Residue replacements in a minibinder against a DUF1569 domain-containing protein

The target was a DUF1569 domain-containing protein from Planctomycetia.

Target sequence: MGNQAERRELTFQNLDEVVAEVERLAAGEVRTTGKHNFGQILNHLALAHDVSSGRIHAPPPPFFMRAMMPLIRRMVISTKPLKPGVKLPASGEAYFWPDKEFDIAAEVEHLKNSVEYYKTHGPLAKHPFFGKLSAEEADQLNCRHAALHLSFVHPVLSQ

Starting binder sequence: DEDEEEIENLTPEAVEEMMEFYYRFVEALIEAAKDGDIKAVDLREAYDIFRTFRDRLQARGLLNAKHLALFRRILERLEAQIKASQ

This is the structural model for those sequences.
């Protein structure tokens, strides 16, 4: 049995709060307690918004995930905070969690551009993985998704 | 169907990834059921899906004894939670 990584309590009412928290974290030193560093988390959140808005096209999930998508959807449209999920299959892992170094300032700008595009064009009525989502469901899912991943990012006080 | 091509091309490494995903997904599903986000009918749907995939993969010779034991554990945990959720 493995240990769970340390997480902060986070809740976002809207995507503007997500951007504000990202800017706050980027203004100082951070440490991460999960598998991924801050740059990887920023890139992942930007990609998730880009997929949700149709700005980019993700590869389809493998058959064994597709069979579970209706159940996954029911779990993710809950109003409760998202819990750490299962490890993605290798193709999804490579796409949504690229194994490379990211410049923090660049990925903050990437996420902001992705959020701006999302707000301007709206989420796709049919999410590529989860199917039909109302705009409110998509907004709340993206807020909870950001809260999940940013919960592993801890500000380091410089005093 | 579309799944058959993917199943036919499964490597042993992909089977291990699938089993890890399913085991962790069942843990998440049971936790969601305890929180009231997933109902007994949803757990029954999951049970039937896991059983069907186990049978399809076993018929193709893709599962070893460890995998069958993991599927058995998954199905047992789902059945216990279905009873607890009724």
């Amino acid at each position: 049995m493995g240990n769970q990584a340390e997480r902060r309590e986070l809740t976002f009412q809207n995507l503007d709060e997500v951007v504000a928290e990202v800017e706050r974290l980027a203004a100082g030193e951070v440490r991460t307690t999960g598998k991924h560093n801050f740059g990887q988390i920023l890139n992942h959140l930007a990609l998730a918004h880009d997929v949700s808005s149709g700005r980019i096209h993700a590869p389809p999930p493998p058959f064994f995930m597709r069979a579970m998508m209706p159940l996954i959807r029911r779990m993710v449209i809950s109003t409760k905070p998202l819990k750490p999920g299962v490890k993605l299959p290798a193709s999804g892992e490579a796409y949504f969690w690229p194994d490379k170094e990211f410049d923090i300032a660049a990925e903050v700008e990437h996420l902001k551009n992705s959020v701006e595009y999302y707000k301007t064009h709206g989420p796709l009525a049919k999410h590529p993985f989860f199917g039909k989502l109302s705009a409110e469901e998509a907004d709340q899912l993206n807020c909870r998704h950001a809260a999940l991943h940013l919960s592993f990012v801890h500000p380091v006080l410089s005093q | 169907d579309e799944d058959e091509e993917e199943i036919e091309n499964l490597t042993p490494e992909a089977v291990e990834e699938m089993m890890e995903f399913y085991y962790r997904f069942v843990e998440a599903l049971i936790e969601a059921a305890k929180d009231g986000d997933i109902k007994a009918v949803d757990l029954r749907e999951a049970y039937d899906i896991f059983r069907t995939f186990r049978d399809r993969l076993q018929a193709r010779g893709l599962l070893n004894a460890k995998h069958l034991a993991l599927f058995r554990r998954i199905l047992e945990r789902l059945e216990a939670q279905i009873k607890a959720s009724q």

All structures and binding outcomes described here were predicted by computation, and none came from an experiment.

The first step made three replacements in the binder's second helix, E17→R, E20→D and A28→P, and the variant was predicted to bind more weakly than the starting design. Binder E17 had rested against target A90 and hydrogen-bonded to its backbone, whereas arginine only grazed target F64. The shorter D20 lost a faint contact with target K87. P28 reached target V86, but proline tends to distort a helix. Either the lost hydrogen bond or the proline could have done the damage, and the starting design was retained.

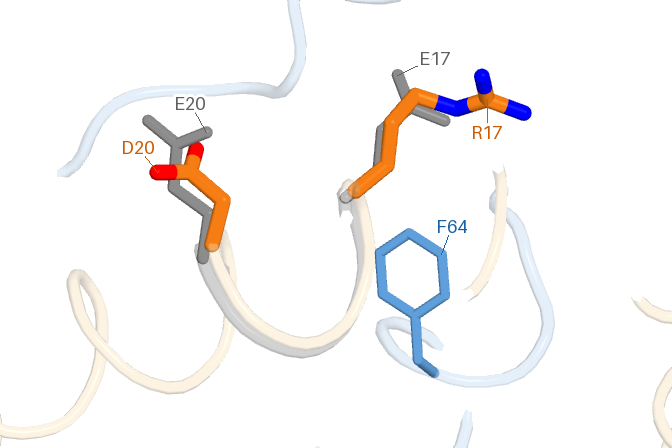
E17→R and E20→D near target F64, with the old binder laid onto the new pose, old side chains in gray, new ones in orange and target residues in blue. Each close-up shows one of several predicted models, with close polar atoms joined by dashes; only those that persist from model to model count as bonds in the text.

The next step, I38→L in the loop between the binder's second and third helices, was expected to improve binding. Both side chains lay against target M75, and elsewhere binder F25 lost its contact with target L71, so the contacts did not explain the gain. Leucine branches farther from the backbone than isoleucine and may have fitted the loop more comfortably. L38 was carried forward.

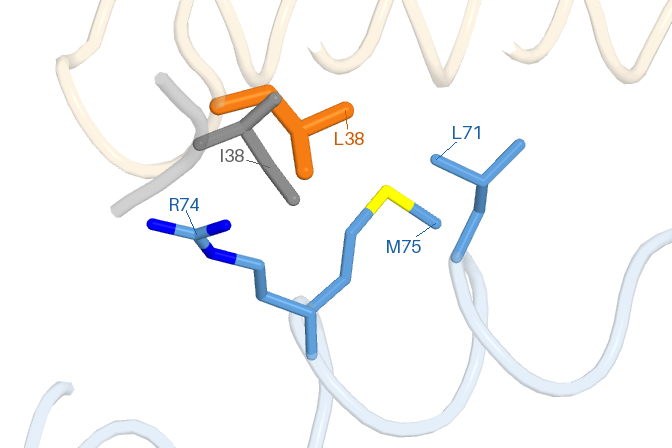
I38→L beside target L71, R74 and M75.

With F21→L and A28→S in the second helix, predicted engagement with the target likely remained steady. Binder F21 had touched target F64, M65 and V86, while leucine kept F64 and exchanged the others for K87, L88 and P89. Serine at binder position 28, like alanine, only brushed target M75. The new hydrophobic contacts may have roughly made up for the old ones. Neither replacement was kept.

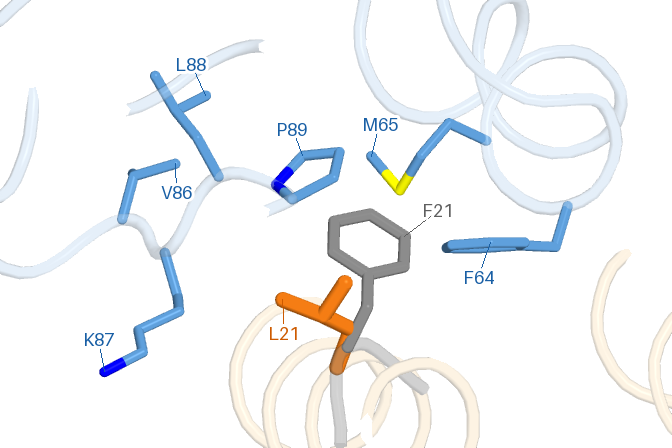
F21→L among target F64, M65, V86, K87, L88 and P89.

Placed alone in the best design so far, F25→I seemed inconsequential for predicted binding. The phenylalanine, midway along the second helix, had met target M68, I72 and M75. Isoleucine met target I72 and V86, while binder A28 and L29 settled against target M75. This suggested that the aromatic ring was dispensable when neighbors could share its work. F25 stayed in place.

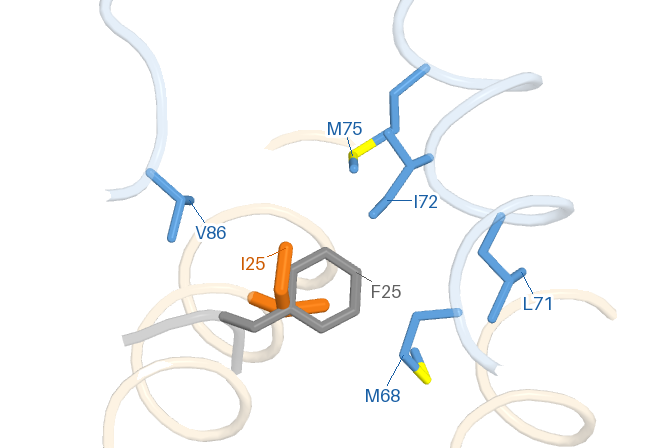
F25→I with target M68, L71, I72, M75 and V86.

A step combining R24→H and A28→L in the second helix with D37→N in the following loop produced a computed tie with the best design so far. Histidine gave up the arginine's contact with target V86 and only skimmed target K87, while L28 extended to target M75 and V86. In the loop, neutral asparagine traded a salt bridge with target K80 for contact and a backbone hydrogen bond with target S78. Binder E20 gained a salt bridge to target K87, but binder F21 and D35 lost their links to target V86 and K80, respectively. Gains and losses may have canceled, and the variant was set aside.

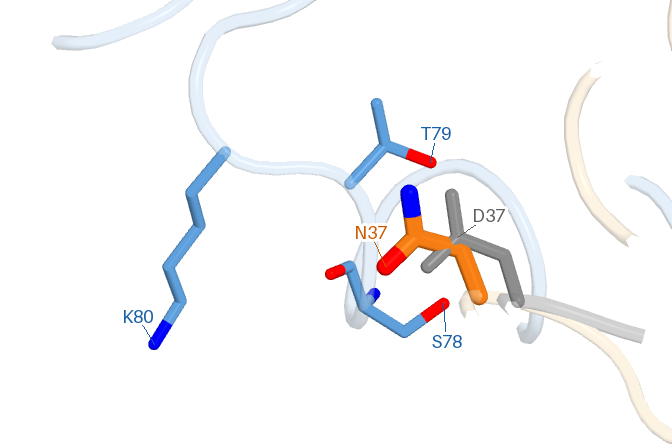
D37→N beside target S78, T79 and K80.

Given I7→L in the first helix and E17→Y in the second, the model expected diminished binding. Binder position 7 touched target F63 with either side chain. Tyrosine, however, lay against target F64 and M65, abandoning the glutamate's contacts with target P89 and A90 and its hydrogen bond to the A90 backbone. Release of that target loop was the more visible explanation, although the two replacements were not separated. Both were dropped.

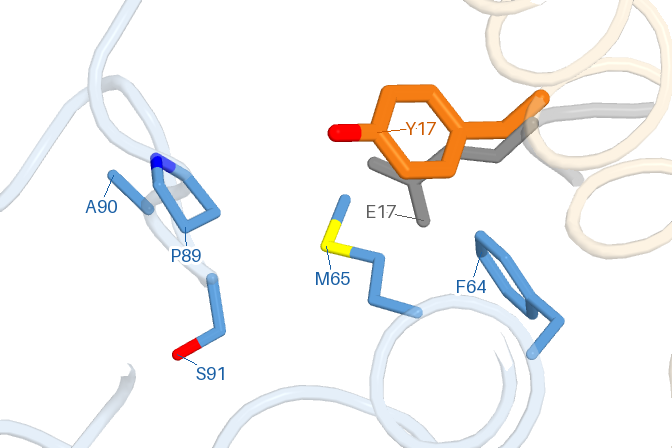
E17→Y with target F64, M65, P89, A90 and S91.

The variant carrying E17→L, F21→M and L38→W was predicted to be a far weaker binder than the best design so far. Leucine has no side-chain group for hydrogen bonding, and L17 made no lasting contact with the target. M21 kept target F64 and M65 but lost V86. The bulky W38 spread across target L71, R74 and M75, while binder A32 lost target M75 and binder D35 and D37 lost target K80, perhaps because tryptophan displaced the loop. Several other binder residues gained contact with target L71, a reminder that added contacts need not mean a better design. None of these replacements was retained.

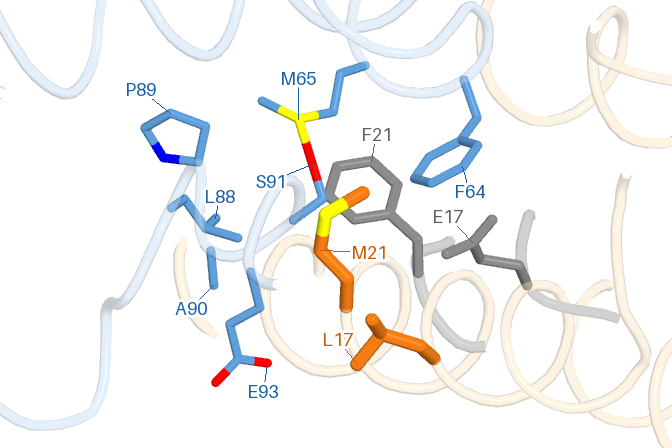
F21→M and E17→L near target F64, M65, L88, P89, A90, S91 and E93.

The single replacement A46→L, in the third helix, was expected to weaken binding. Alanine had only just reached target L71, and leucine pressed against both M68 and L71 of the target. That looked like a good hydrophobic match locally, but binder F25 and A32 came away from target M75, and binder D35 lost its backbone hydrogen bond to target K80. Other contacts formed, including binder L29 with target M75, which suggested that the extra bulk had shifted the binder into a poorer fit. A46 was kept.

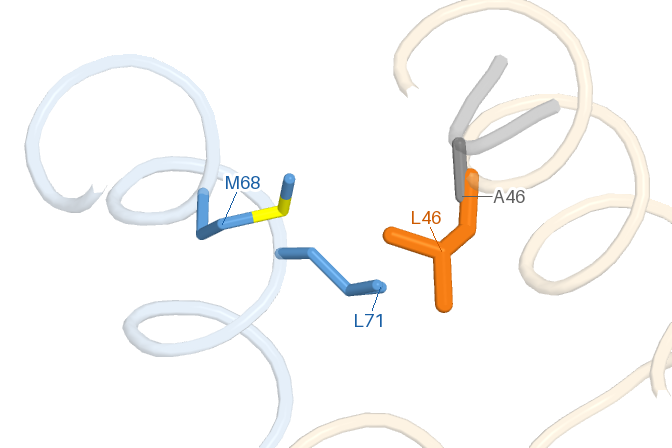
A46→L beside target M68 and L71.

After A14→G in the second helix and D42→E in the third, modeled engagement likely held steady. Glycine lost only the alanine's marginal contact with target F64. Glutamate, like aspartate, lay against target R74 and formed a salt bridge with it, so this charge pair appeared to tolerate either length of acidic side chain. The best design so far was unchanged.

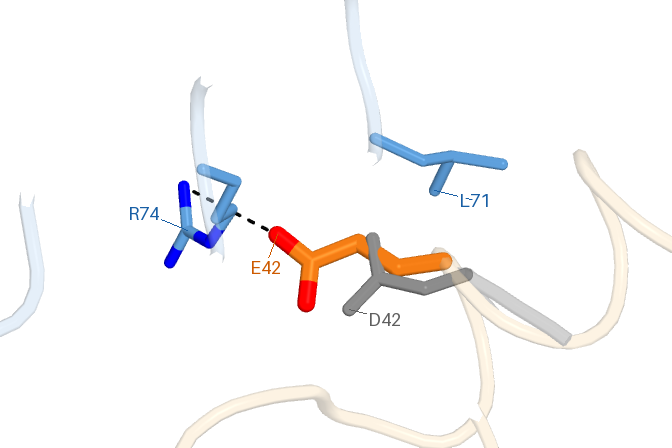
D42→E beside target L71 and R74.

Introduced together, E6→R, L38→R and A46→E seemed strongly unfavorable to predicted binding. The variant could not be placed reliably on the target, so only the old contacts offered clues. Binder E6, in the first helix, had formed a salt bridge with target R66, which an arginine would be expected to repel. The other replacements put charges where binder L38 and A46 had faced the hydrophobic M75 and L71 of the target. Any of these could have hurt, and all were discarded.

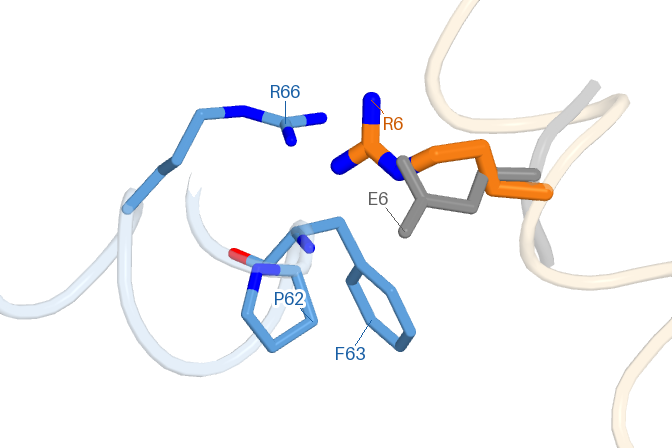
E6→R near target P62, F63 and R66, with the variant laid onto the earlier design's pose.

Comparing R24→H, F25→I and D37→N with the best design so far gave the predicted advantage to the variant. H24 again left target V86 for a light touch on K87, I25 kept only target I72, and N37 again exchanged the salt bridge with target K80 for a backbone hydrogen bond to S78. Binder A28 gained contact with target M75, and binder E45 with target L71. Each replacement had already appeared in a tie, so the benefit seemed to depend on the combination, though the contacts did not clearly show why. All three were carried forward alongside L38.

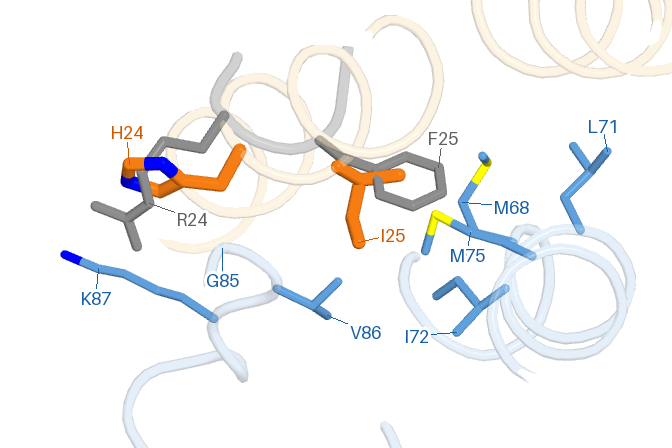
F25→I and R24→H with target M68, L71, I72, M75, G85, V86 and K87.

Given E6→R, E17→K and M18→F, the model expected greatly diminished binding. R6 merely grazed target P62, losing the salt bridge to target R66 and both the contact and backbone hydrogen bond with target F63. K17 still touched target A90 but lacked the glutamate's hydrogen bonds to the backbone of target A90 and S91. F18, like methionine, met target F64, and farther off binder N37 lost its hydrogen bond to target S78. The charge reversals were the likeliest culprits, since lysine and arginine cannot accept hydrogen bonds as glutamate does. The variant was rejected.

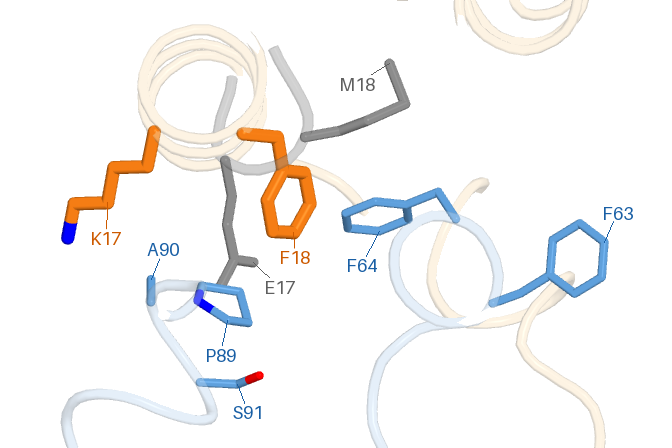
E17→K and M18→F near target F63, F64, P89, A90 and S91.

The variant with E6→D, E45→I and A46→M was computed to bind far more weakly than the best design so far. Aspartate preserved the salt bridge with target R66 but not the hydrogen bond to the backbone of target F63, plausibly because it was too short. In the third helix, I45 lost the glutamate's salt bridge with target R74 and its contact with target L71. M46 pressed on target M68 and L71, as leucine had earlier. Binder N37 also lost its hydrogen bond to target S78. With several possible causes, no one replacement could be blamed, and none was kept.

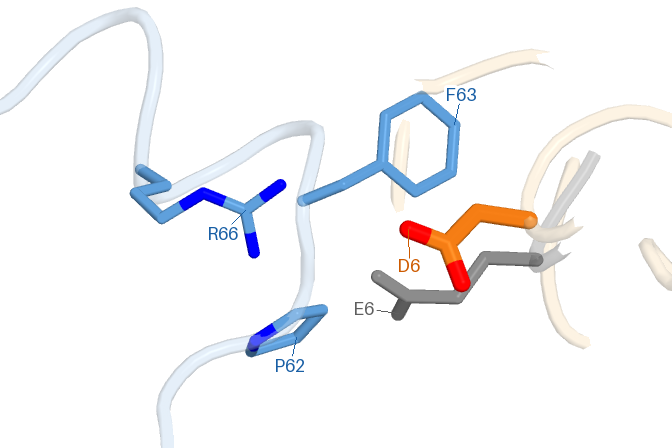
E6→D beside target P62, F63 and R66.

With I7→V in the first helix and A32→M in the second, predicted engagement likely faded sharply. V7 still touched target F63, and M32 still touched target M75. The losses lay elsewhere: binder E17 no longer rested on target A90, binder A28 left target M75, and binder N37 lost its hydrogen bond to target S78. The longer methionine may have held the helix away from the target, though the smaller valine could also have contributed. Neither was carried forward.

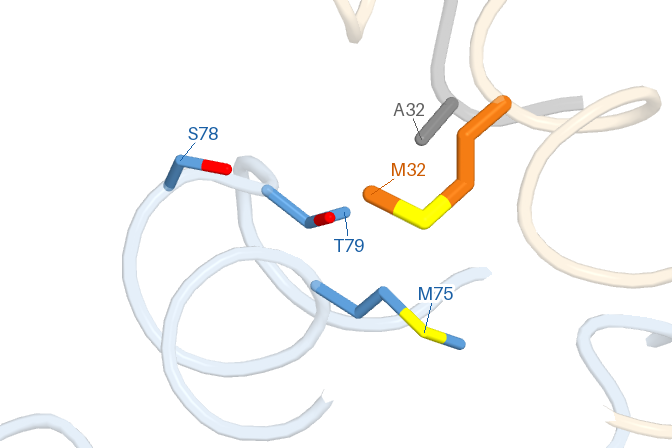
A32→M beside target M75, S78 and T79.

Placed in the best design so far, A28→L in the second helix and F53→Q in the third seemed favorable to predicted binding. Alanine had touched target M75, while leucine spanned target M75 and V86. Glutamine kept target A67 but gave up the phenylalanine's contacts with target F63 and F64. Binder H24 gained a hydrogen bond to the backbone of target K87, binder I25 reached target M68, and binder E6 reached target P62, although binder E17 stopped resting on target A90. Leucine may have filled a hydrophobic gap, but it had also appeared in a tie, so it could not take the credit alone. Both replacements were kept.

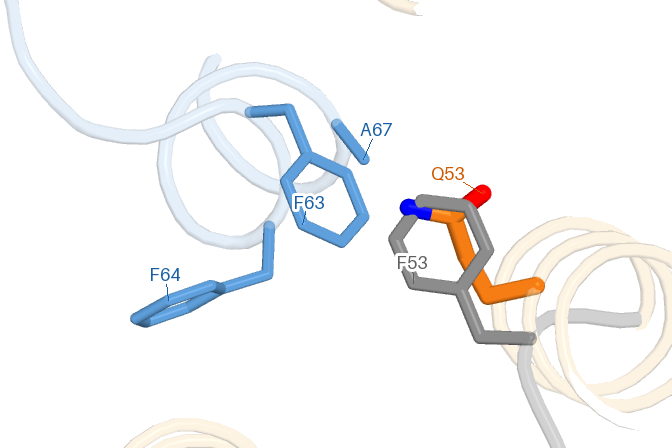
F53→Q beside target F63, F64 and A67.

The best design overall carried R24→H, F25→I, A28→L, D37→N, I38→L and F53→Q. It was predicted to bind far better than the starting design, with a confidently modeled interface.

Final binder sequence: DEDEEEIENLTPEAVEEMMEFYYHIVELLIEAAKDGNLKAVDLREAYDIFRTQRDRLQARGLLNAKHLALFRRILERLEAQIKASQ

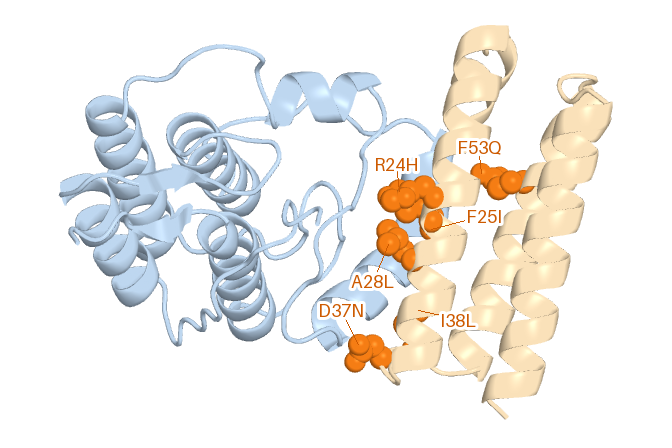
The whole final complex, with the target in pale blue, the binder in pale orange and side chains that differ from the start as orange spheres.

Taken together, the predictions favored a binder that covered the target's hydrophobic helical surface without crowding it. Binder I7, L10 and L57 met target F63, and binder M18, F21 and Y22 met target F64. Binder I25, I49 and F50 covered target M68, while binder L28, A32 and L38 gathered around target M75. Leucine was preferred at binder position 38, and aromatic rings appeared optional at 21, 25 and 53. Alanine was favored at binder position 46 and, less certainly, at 32.

Around that core, the predictions favored polar side chains matched to the target's backbone and positive charges. Binder E6 bonded to target R66 and the F63 backbone, and binder E17 to the backbone of target A90. Every variant that replaced either glutamate fared worse, although neither was replaced alone. Acidic residues at binder position 3 paired with target R66, at 31 and 35 with target K83, and at 42 and 45 with target R74, while binder H24 and N37 added hydrogen bonds with target K87 and S78. The predictions argued most directly against extra bulk at binder position 46. From combined replacements, they also cautioned against losing the binder's glutamates at 6, 17 and 45, putting proline in its second helix, or facing target L71 and M75 with a tryptophan or new charges at binder position 38, or a charge at 46.